Side-chain swaps in a nanobody modeled against a Hymenobacter outer membrane efflux protein

The nanobody covered a largely helical surface of the target, a Hymenobacter outer membrane efflux protein, where a hydrophobic patch lay among charged and polar side chains. All structures were computed, and every effect on binding is a prediction drawn from them, not a measurement.

Target sequence: MKKIYVAALLLAGFMAPSAAQAGNGDESLKSRAAVLTRRMSETTKLDEGQYLKVKQLNLRMLGEVADIKARYNGTPALDEQLSQVQMRYEWDLAAILWPRQMAAYTQSKLNVTAFNGR

Starting nanobody sequence: QVQLQESGGGLVQAGGSLRLSCAASGNIDGIYMMGWYRQAPGKERELVASIFNTGVTSYADSVKGRFTISRDNAKNTVYLQMNSLKPEDTAVYYCAALKWDDDDDDNYRNGHPKYWGQGTQVTVSS

Structure prediction before any mutation:
């Protein structure tokens, strides 16, 4: 329940604001990745090396989400494919962050889930 | 070095239950994320469930409500309780872990954990 909504919200959290930039494909993804990374840095206090790695990971994740939506939108497989992206993302993120930073990330994830589930 | 040993696999009828165990041993200080992957015949290995050392869990959409991951920190063991099993759950199930150490570049994977068990077969007959 809590984990379900965090996965969906994390992957979907940039849809509305970035829609205005859809005409610039690659640049829109770079801008969205930068915004997401800045917000994560405020929460987890990324150092410079972590920031670059997390930004590249976020760009990859946003591209994977866009691709999955293009392929599977309107199908029963969509939610499963998105959950796989989210879980892979979290494993890659865990390899970059210190344990306390990762704990801060997971706490932020729980707060978002509570908002959507209630 | 971390060793992961799975157990608890087997043959079960649809609707049945199994409980997988994964015991971690060796240099286990610094393990802070563990989980289960599975690989069905002809398919790529996929994530099933994960648990952080804080107790926070995540699940693939296909198993939500049916599977529960848990850990016993005293035994360094992670469990996967699998209820309401379906034939599509048939796969080799692998335990996986991430460990933090001073050489953090060795911990990075492109969606793959650094440490893996040998796998345990789960077969769900219809």
């Amino acid at each position: 329940m809590k984990k379900i909504y965090v996965a969906a919200l994390l992957l979907a959290g940039f849809m509305a604001p970035s829609a205005a930039q859809a005409g610039n494909g690659d640049e829109s993804l770079k801008s969205r990745a930068a915004v997401l990374t800045r917000r994560m840095s405020e929460t987890t206090k990324l150092d410079e090396g972590q920031y670059l790695k997390v930004k590249q990971l976020n760009l990859r994740m946003l591209g994977e989400v866009a691709d999955i939506k293009a392929r599977y939108n309107g199908t029963p497989a969509l939610d499963e494919q998105l959950s796989q992206v989210q879980m892979r993302y979290e494993w890659d993120l865990a390899a970059i962050l210190w344990p306390r930073q990762m704990a801060a990330y997971t706490q932020s994830k729980l707060n978002v889930t509570a908002f959507n589930g209630r | 070095q971390v060793q992961l040993q799975e157990s608890g696999g087997g043959l079960v009828q649809a609707g049945g239950s199994l409980r997988l165990s994964c015991a971690a041993s060796g240099n286990i200080d610094g393990i802070y994320m563990m989980g289960w992957y599975r690989q069905a015949p002809g398919k790529e290995r996929e994530l099933v469930a994960s648990i952080f050392n804080t107790g926070v869990t995540s699940y693939a959409d296909s198993v939500k409500g049916r599977f529960t991951i848990s850990r016993d920190n005293a035994k360094n063991t992670v469990y996967l309780q699998m209820n309401s099993l379906k034939p599509e759950d048939t796969a080799v199930y692998y335990c996986a872990a991430l460990k933090w150490d001073d050489d953090d570049d060795d911990n990075y994977r492109n969606g793959h954990p650094k440490y893996w068990g040998q796998g345990t077969q789960v077969t769900v007959s219809s």

Residues were numbered sequentially along each chain, not by an antibody scheme. Initially, binder Met33, Tyr37, Leu47, Ser50, Leu98 and Pro113 surrounded target Trp91, while binder Tyr32 and Phe52 lay against target Met102. Each design was made from, and compared with, the parent sequence, meaning the best one so far.

R109D, in CDR3, gave a poorer predicted binder. Binder Arg109 had only grazed target Asp92 and Ala95, and the variant could not be placed reliably. A new negative charge near Asp92 may have been repulsive.

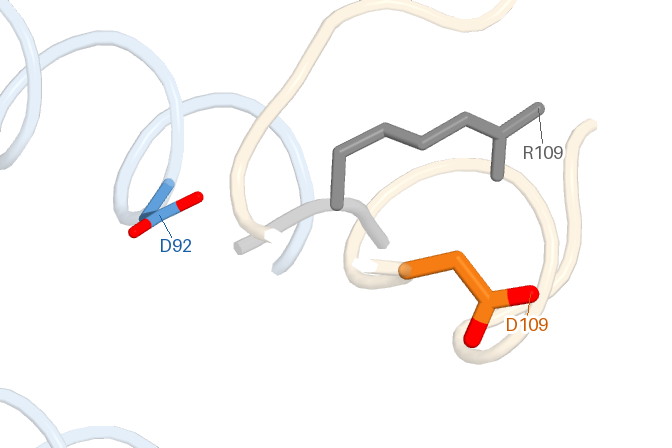
R109D near target Asp92, overlaid on the parent pose, with the old side chain gray, the new one orange and target residues blue. In every panel, a dashed line is a polar contact in that particular model; some don't hold up in repeat predictions, and the text doesn't count them.

L98P, also in CDR3, was predicted to stabilize the complex and became the parent sequence. Proline kept the leucine's packing against target Trp91 and Ala94, and binder Ala96 gained contact with Trp91. The compact, rigid ring may have settled the loop around the tryptophan.

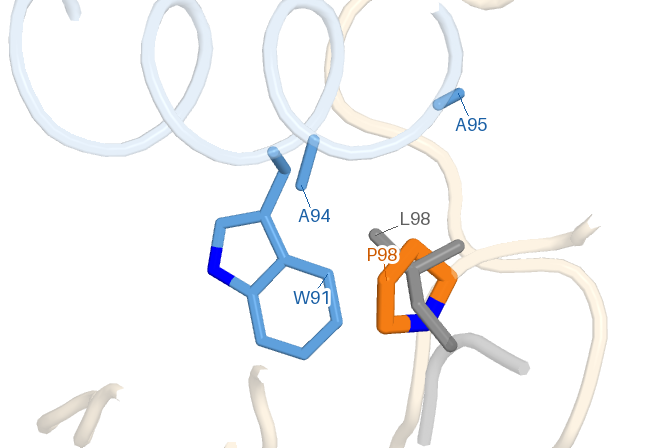
L98P with target Trp91, Ala94 and Ala95.

Y32R, in CDR1, ranked far lower. Binder Tyr32 had hydrogen-bonded to the backbone of target Ala94 and Leu97 and packed against Ala94, Pro99 and Met102. No dependable pose emerged with arginine, whose flexible, charged side chain probably suited this nonpolar site less than an aromatic ring.

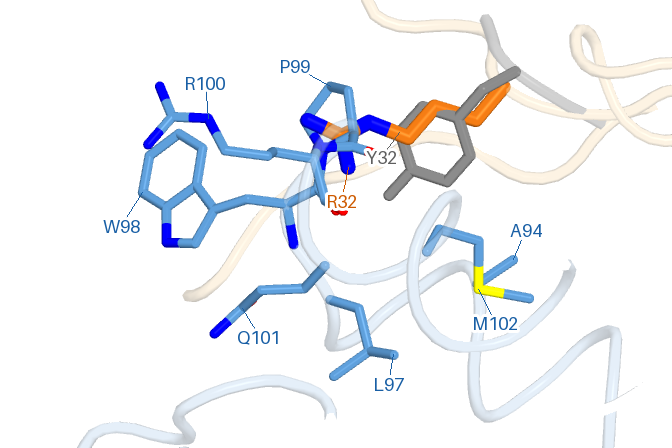
Y32R overlaid on the parent pose, with target Ala94, Leu97, Pro99 and Met102.

N110T, in CDR3, was predicted to be strongly deleterious. Binder Asn110 had rested against target Arg60 and hydrogen-bonded to it, whereas the variant's placement was uncertain. Threonine branches close to the backbone and may have disturbed the loop, but the contacts did not establish a cause.

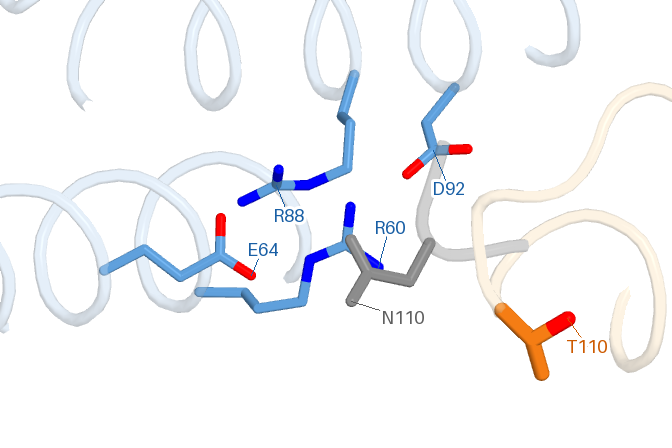
N110T with target Arg60, Glu64, Arg88 and Asp92.

K99L+R109P, both in CDR3, produced a much poorer predicted binder. Binder Lys99 had only brushed target Ala95, and Arg109 had been similarly peripheral to Arg60 and Asp92. Such light contacts did not explain the loss of a reliable pose, although either swap could have reshaped the loop.

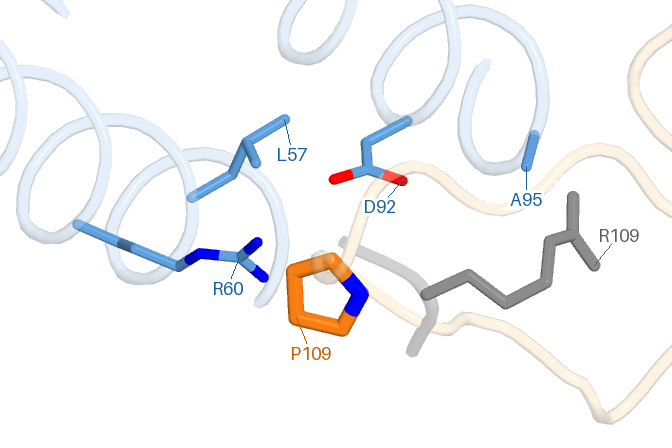
R109P with target Arg60, Asp92 and Ala95.

M33N, in CDR1, was predicted to destabilize the complex severely. Binder Met33 had packed against target Glu90 and Trp91, and the variant had no well-defined pose. A shorter, polar amide was probably a poor substitute for methionine's nonpolar cover over the indole ring.

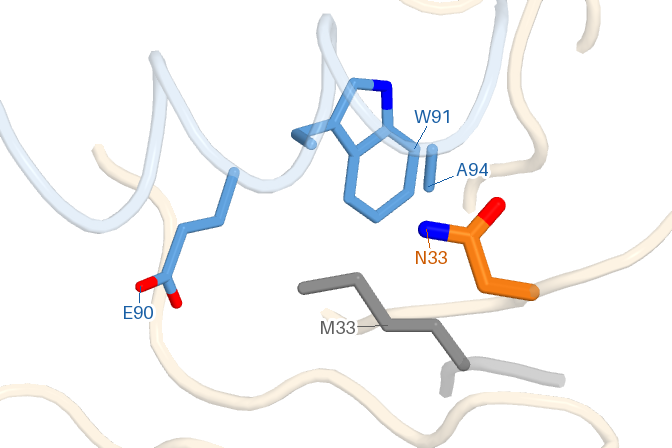
M33N with target Glu90, Trp91 and Ala94.

S50N, in CDR2, gave a better predicted binder and was carried forward. Serine had simply lain against target Trp91. Asparagine kept that contact, packed against Met87, and hydrogen-bonded to Glu90, Trp91 and the Met87 backbone. Its longer reach and its ability to both donate and accept hydrogen bonds likely suited this polar edge of the patch. Elsewhere, binder Trp100 gained packing against target Leu97, while binder Val56 and Pro98 lost contact with target Leu110 and Ala94, respectively.

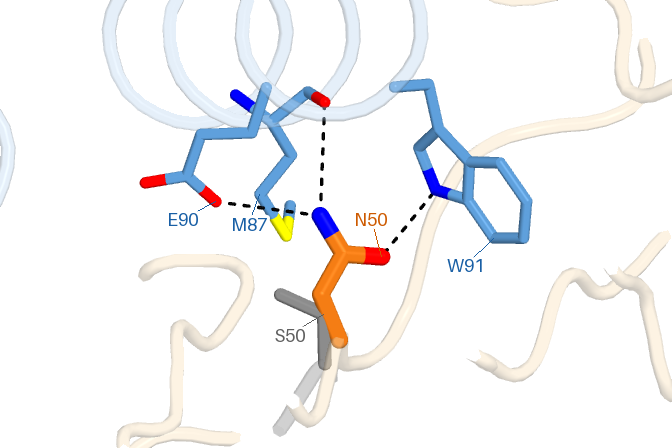
S50N with target Met87, Glu90 and Trp91.

F52V+T57W, in CDR2, ranked far below the parent sequence. Binder Phe52 had covered target Glu90, Met102 and Thr106, and the backbone of binder Thr57 had hydrogen-bonded to target Lys109. The variant could not be positioned with confidence. Lost aromatic packing or added bulk at position 57 could each have been responsible.

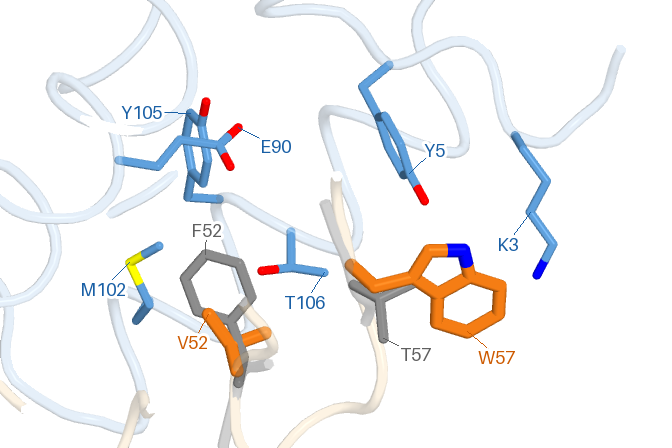
F52V+T57W with target Glu90, Met102, Tyr105 and Thr106.

P98W was predicted to be highly deleterious. Binder Pro98 had sat against target Trp91, and tryptophan left the pose unresolved. Since both leucine and proline had fitted here, the site probably lacked room for a large indole.

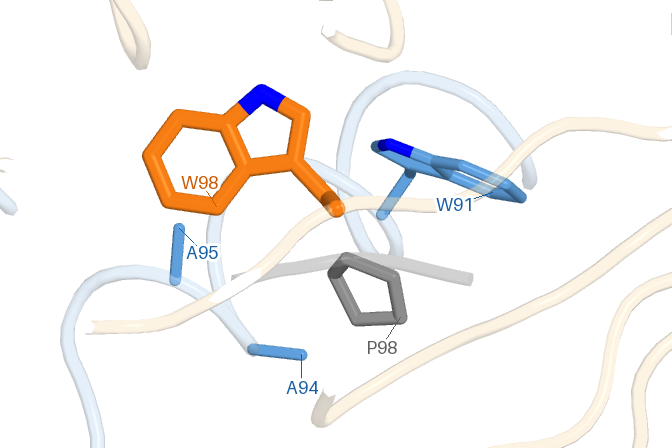
P98W with target Trp91, Ala94 and Ala95.

A97M+N110D, in CDR3, ranked lower. Binder Met97, like the alanine before it, scarcely reached target Trp91, while Asp110 lost the asparagine's contact with target Arg60 despite its complementary charge. Binder Asn50 also lost its hold on target Met87 and Glu90. That disruption may have mattered, but it could not be assigned to either swap.

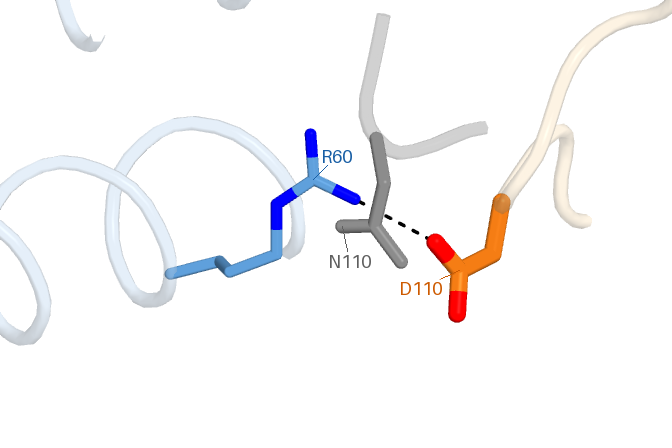
N110D near target Arg60, with the parent binder overlaid on the new pose.

S58R, in CDR2, yielded a far poorer predicted binder. Binder Ser58 had packed against target Met87 and hydrogen-bonded to Glu90 and Lys109, and no trustworthy pose was found with arginine. Although it could in principle pair with Glu90, arginine was probably too large here and may have repelled Lys109.

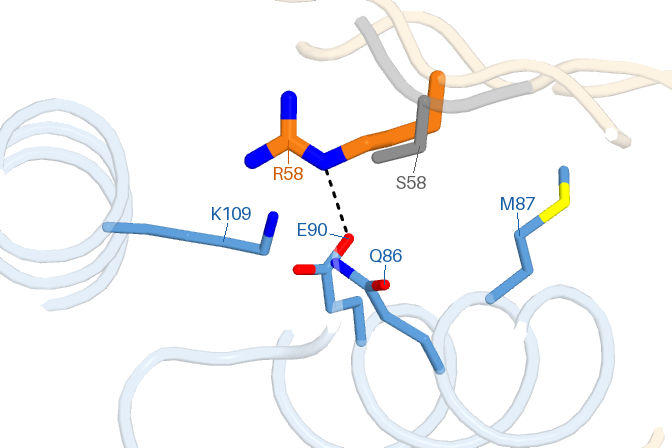
S58R with target Gln86, Met87, Glu90 and Lys109.

A97L alone was predicted to destabilize the complex markedly. Leucine remained at the fringe of target Trp91, as alanine had been. Binder Tyr108 gained packing against target Lys53, but binder Met33 lost target Glu90 and binder Asn50 lost target Met87. Both designs that enlarged position 97 thus loosened Asn50, suggesting that bulk there displaced nearby parts of the binder.

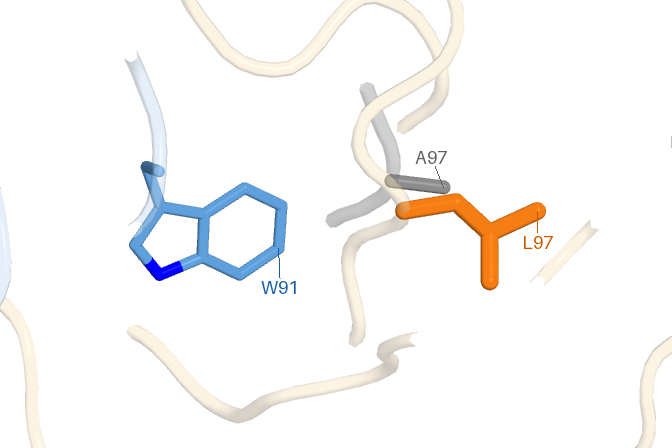
A97L with target Trp91.

N110S was predicted to be neutral, and the parent sequence was retained. Serine gave up the asparagine's hydrogen bond and packing with target Arg60 and formed no lasting replacement. That contact therefore appeared dispensable, and its loss alone was unlikely to explain the threonine or aspartate designs.

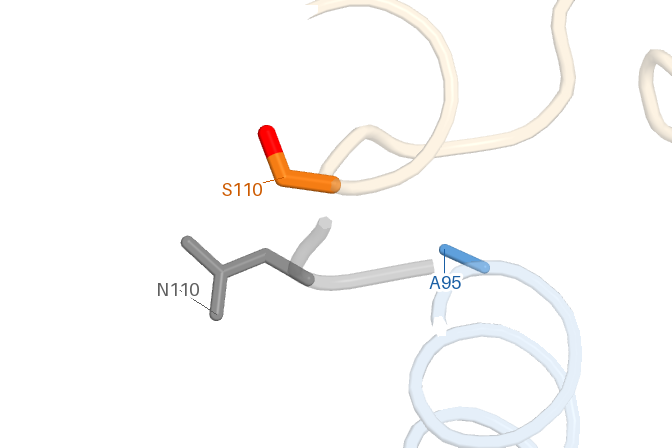
N110S near target Ala95, with the parent binder overlaid on the new pose.

N50S+W100V ranked much lower. Restoring binder Ser50 removed the hydrogen bonds to target Met87, Glu90 and Trp91, leaving only packing against Trp91. In CDR3, binder Trp100 had covered target Ala95, Leu97 and Trp98 and hydrogen-bonded to the Leu97 backbone, whereas valine made no consistent contact. Binder Tyr108 gained target Ile96, and binder Met33 lost target Glu90. The earlier advantage of asparagine suggested that the reversion contributed, but the cost of losing Trp100 was not isolated.

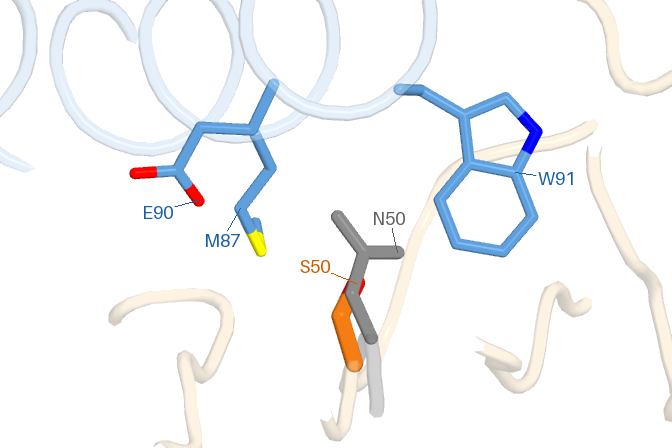
N50S with target Met87, Glu90 and Trp91.

S58L+G111I was predicted to be strongly deleterious, with no reliable pose. Leucine could not reproduce the side-chain hydrogen bonding of binder Ser58 near target Glu90 and Lys109. Binder Gly111, in CDR3, had just skirted target Arg88, Trp91 and Asp92, where isoleucine may have caused crowding. The result was consistent with limited room at position 58, though either swap might have accounted for it.

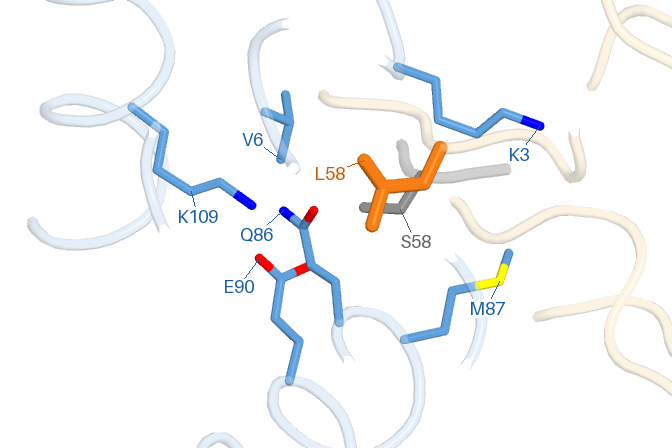
S58L with target Gln86, Met87, Glu90 and Lys109.

D105G+N107Y, in CDR3, ranked higher and became the parent sequence. Binder Asp105 had formed a salt bridge with target Lys53 in the starting design, but by now neither it nor Asn107 held a steady contact. Glycine added none, and tyrosine only grazed target Ala95. Binder Ser58 lost target Met87 and Lys109, and binder Asn110 no longer packed against target Arg60. These contacts did not explain the gain, which might have reflected a change in loop shape or charge from either swap.

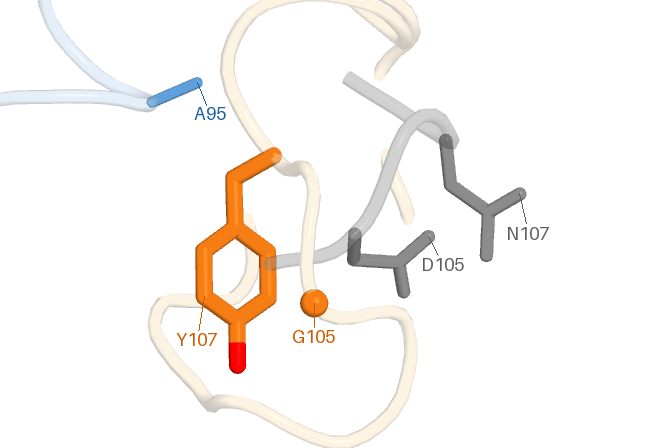
D105G+N107Y near target Ala95, with the parent binder overlaid on the new pose.

The best design overall carried S50N+L98P+D105G+N107Y. It was a far better predicted binder than the starting nanobody, and its interface was modeled with confidence.

Final nanobody sequence: QVQLQESGGGLVQAGGSLRLSCAASGNIDGIYMMGWYRQAPGKERELVANIFNTGVTSYADSVKGRFTISRDNAKNTVYLQMNSLKPEDTAVYYCAAPKWDDDDGDYYRNGHPKYWGQGTQVTVSS

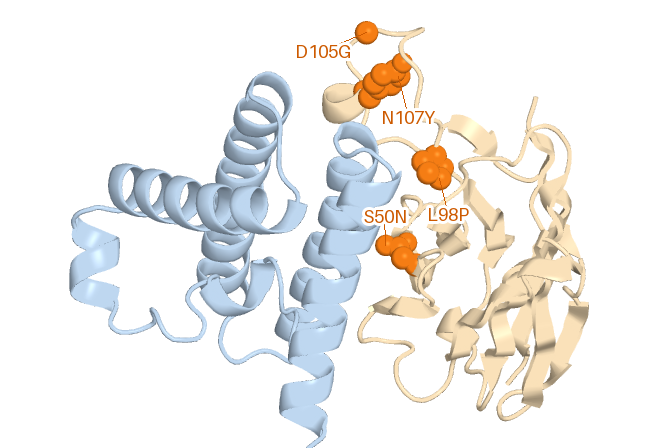
The final complex, with the target pale blue, the binder pale orange and side chains that differ from the start as orange spheres.

Overall, the predictions favored a close-fitting, mostly nonpolar enclosure of target Trp91, including binder Met33 and a compact Pro98. At its polar edge, they favored an amide at binder position 50 and a small hydroxyl at 58, both hydrogen-bonding to target Glu90. They supported aromatic cover of target Ala94, Pro99 and Met102 by binder Tyr32 and, less certainly, keeping Phe52 and Trp100, which were swapped only in pairs. Binder Tyr37, Leu47, Asp61, Ser62 and Pro113 maintained contact with the target but were not tested.

The predictions argued against arginine at binder position 32, a short polar residue at 33, bulk at 58, 97 or 98, aspartate at 109 and threonine at 110. Direct contact between binder position 110 and target Arg60 appeared optional, but a light contact did not make a CDR3 residue safe to change.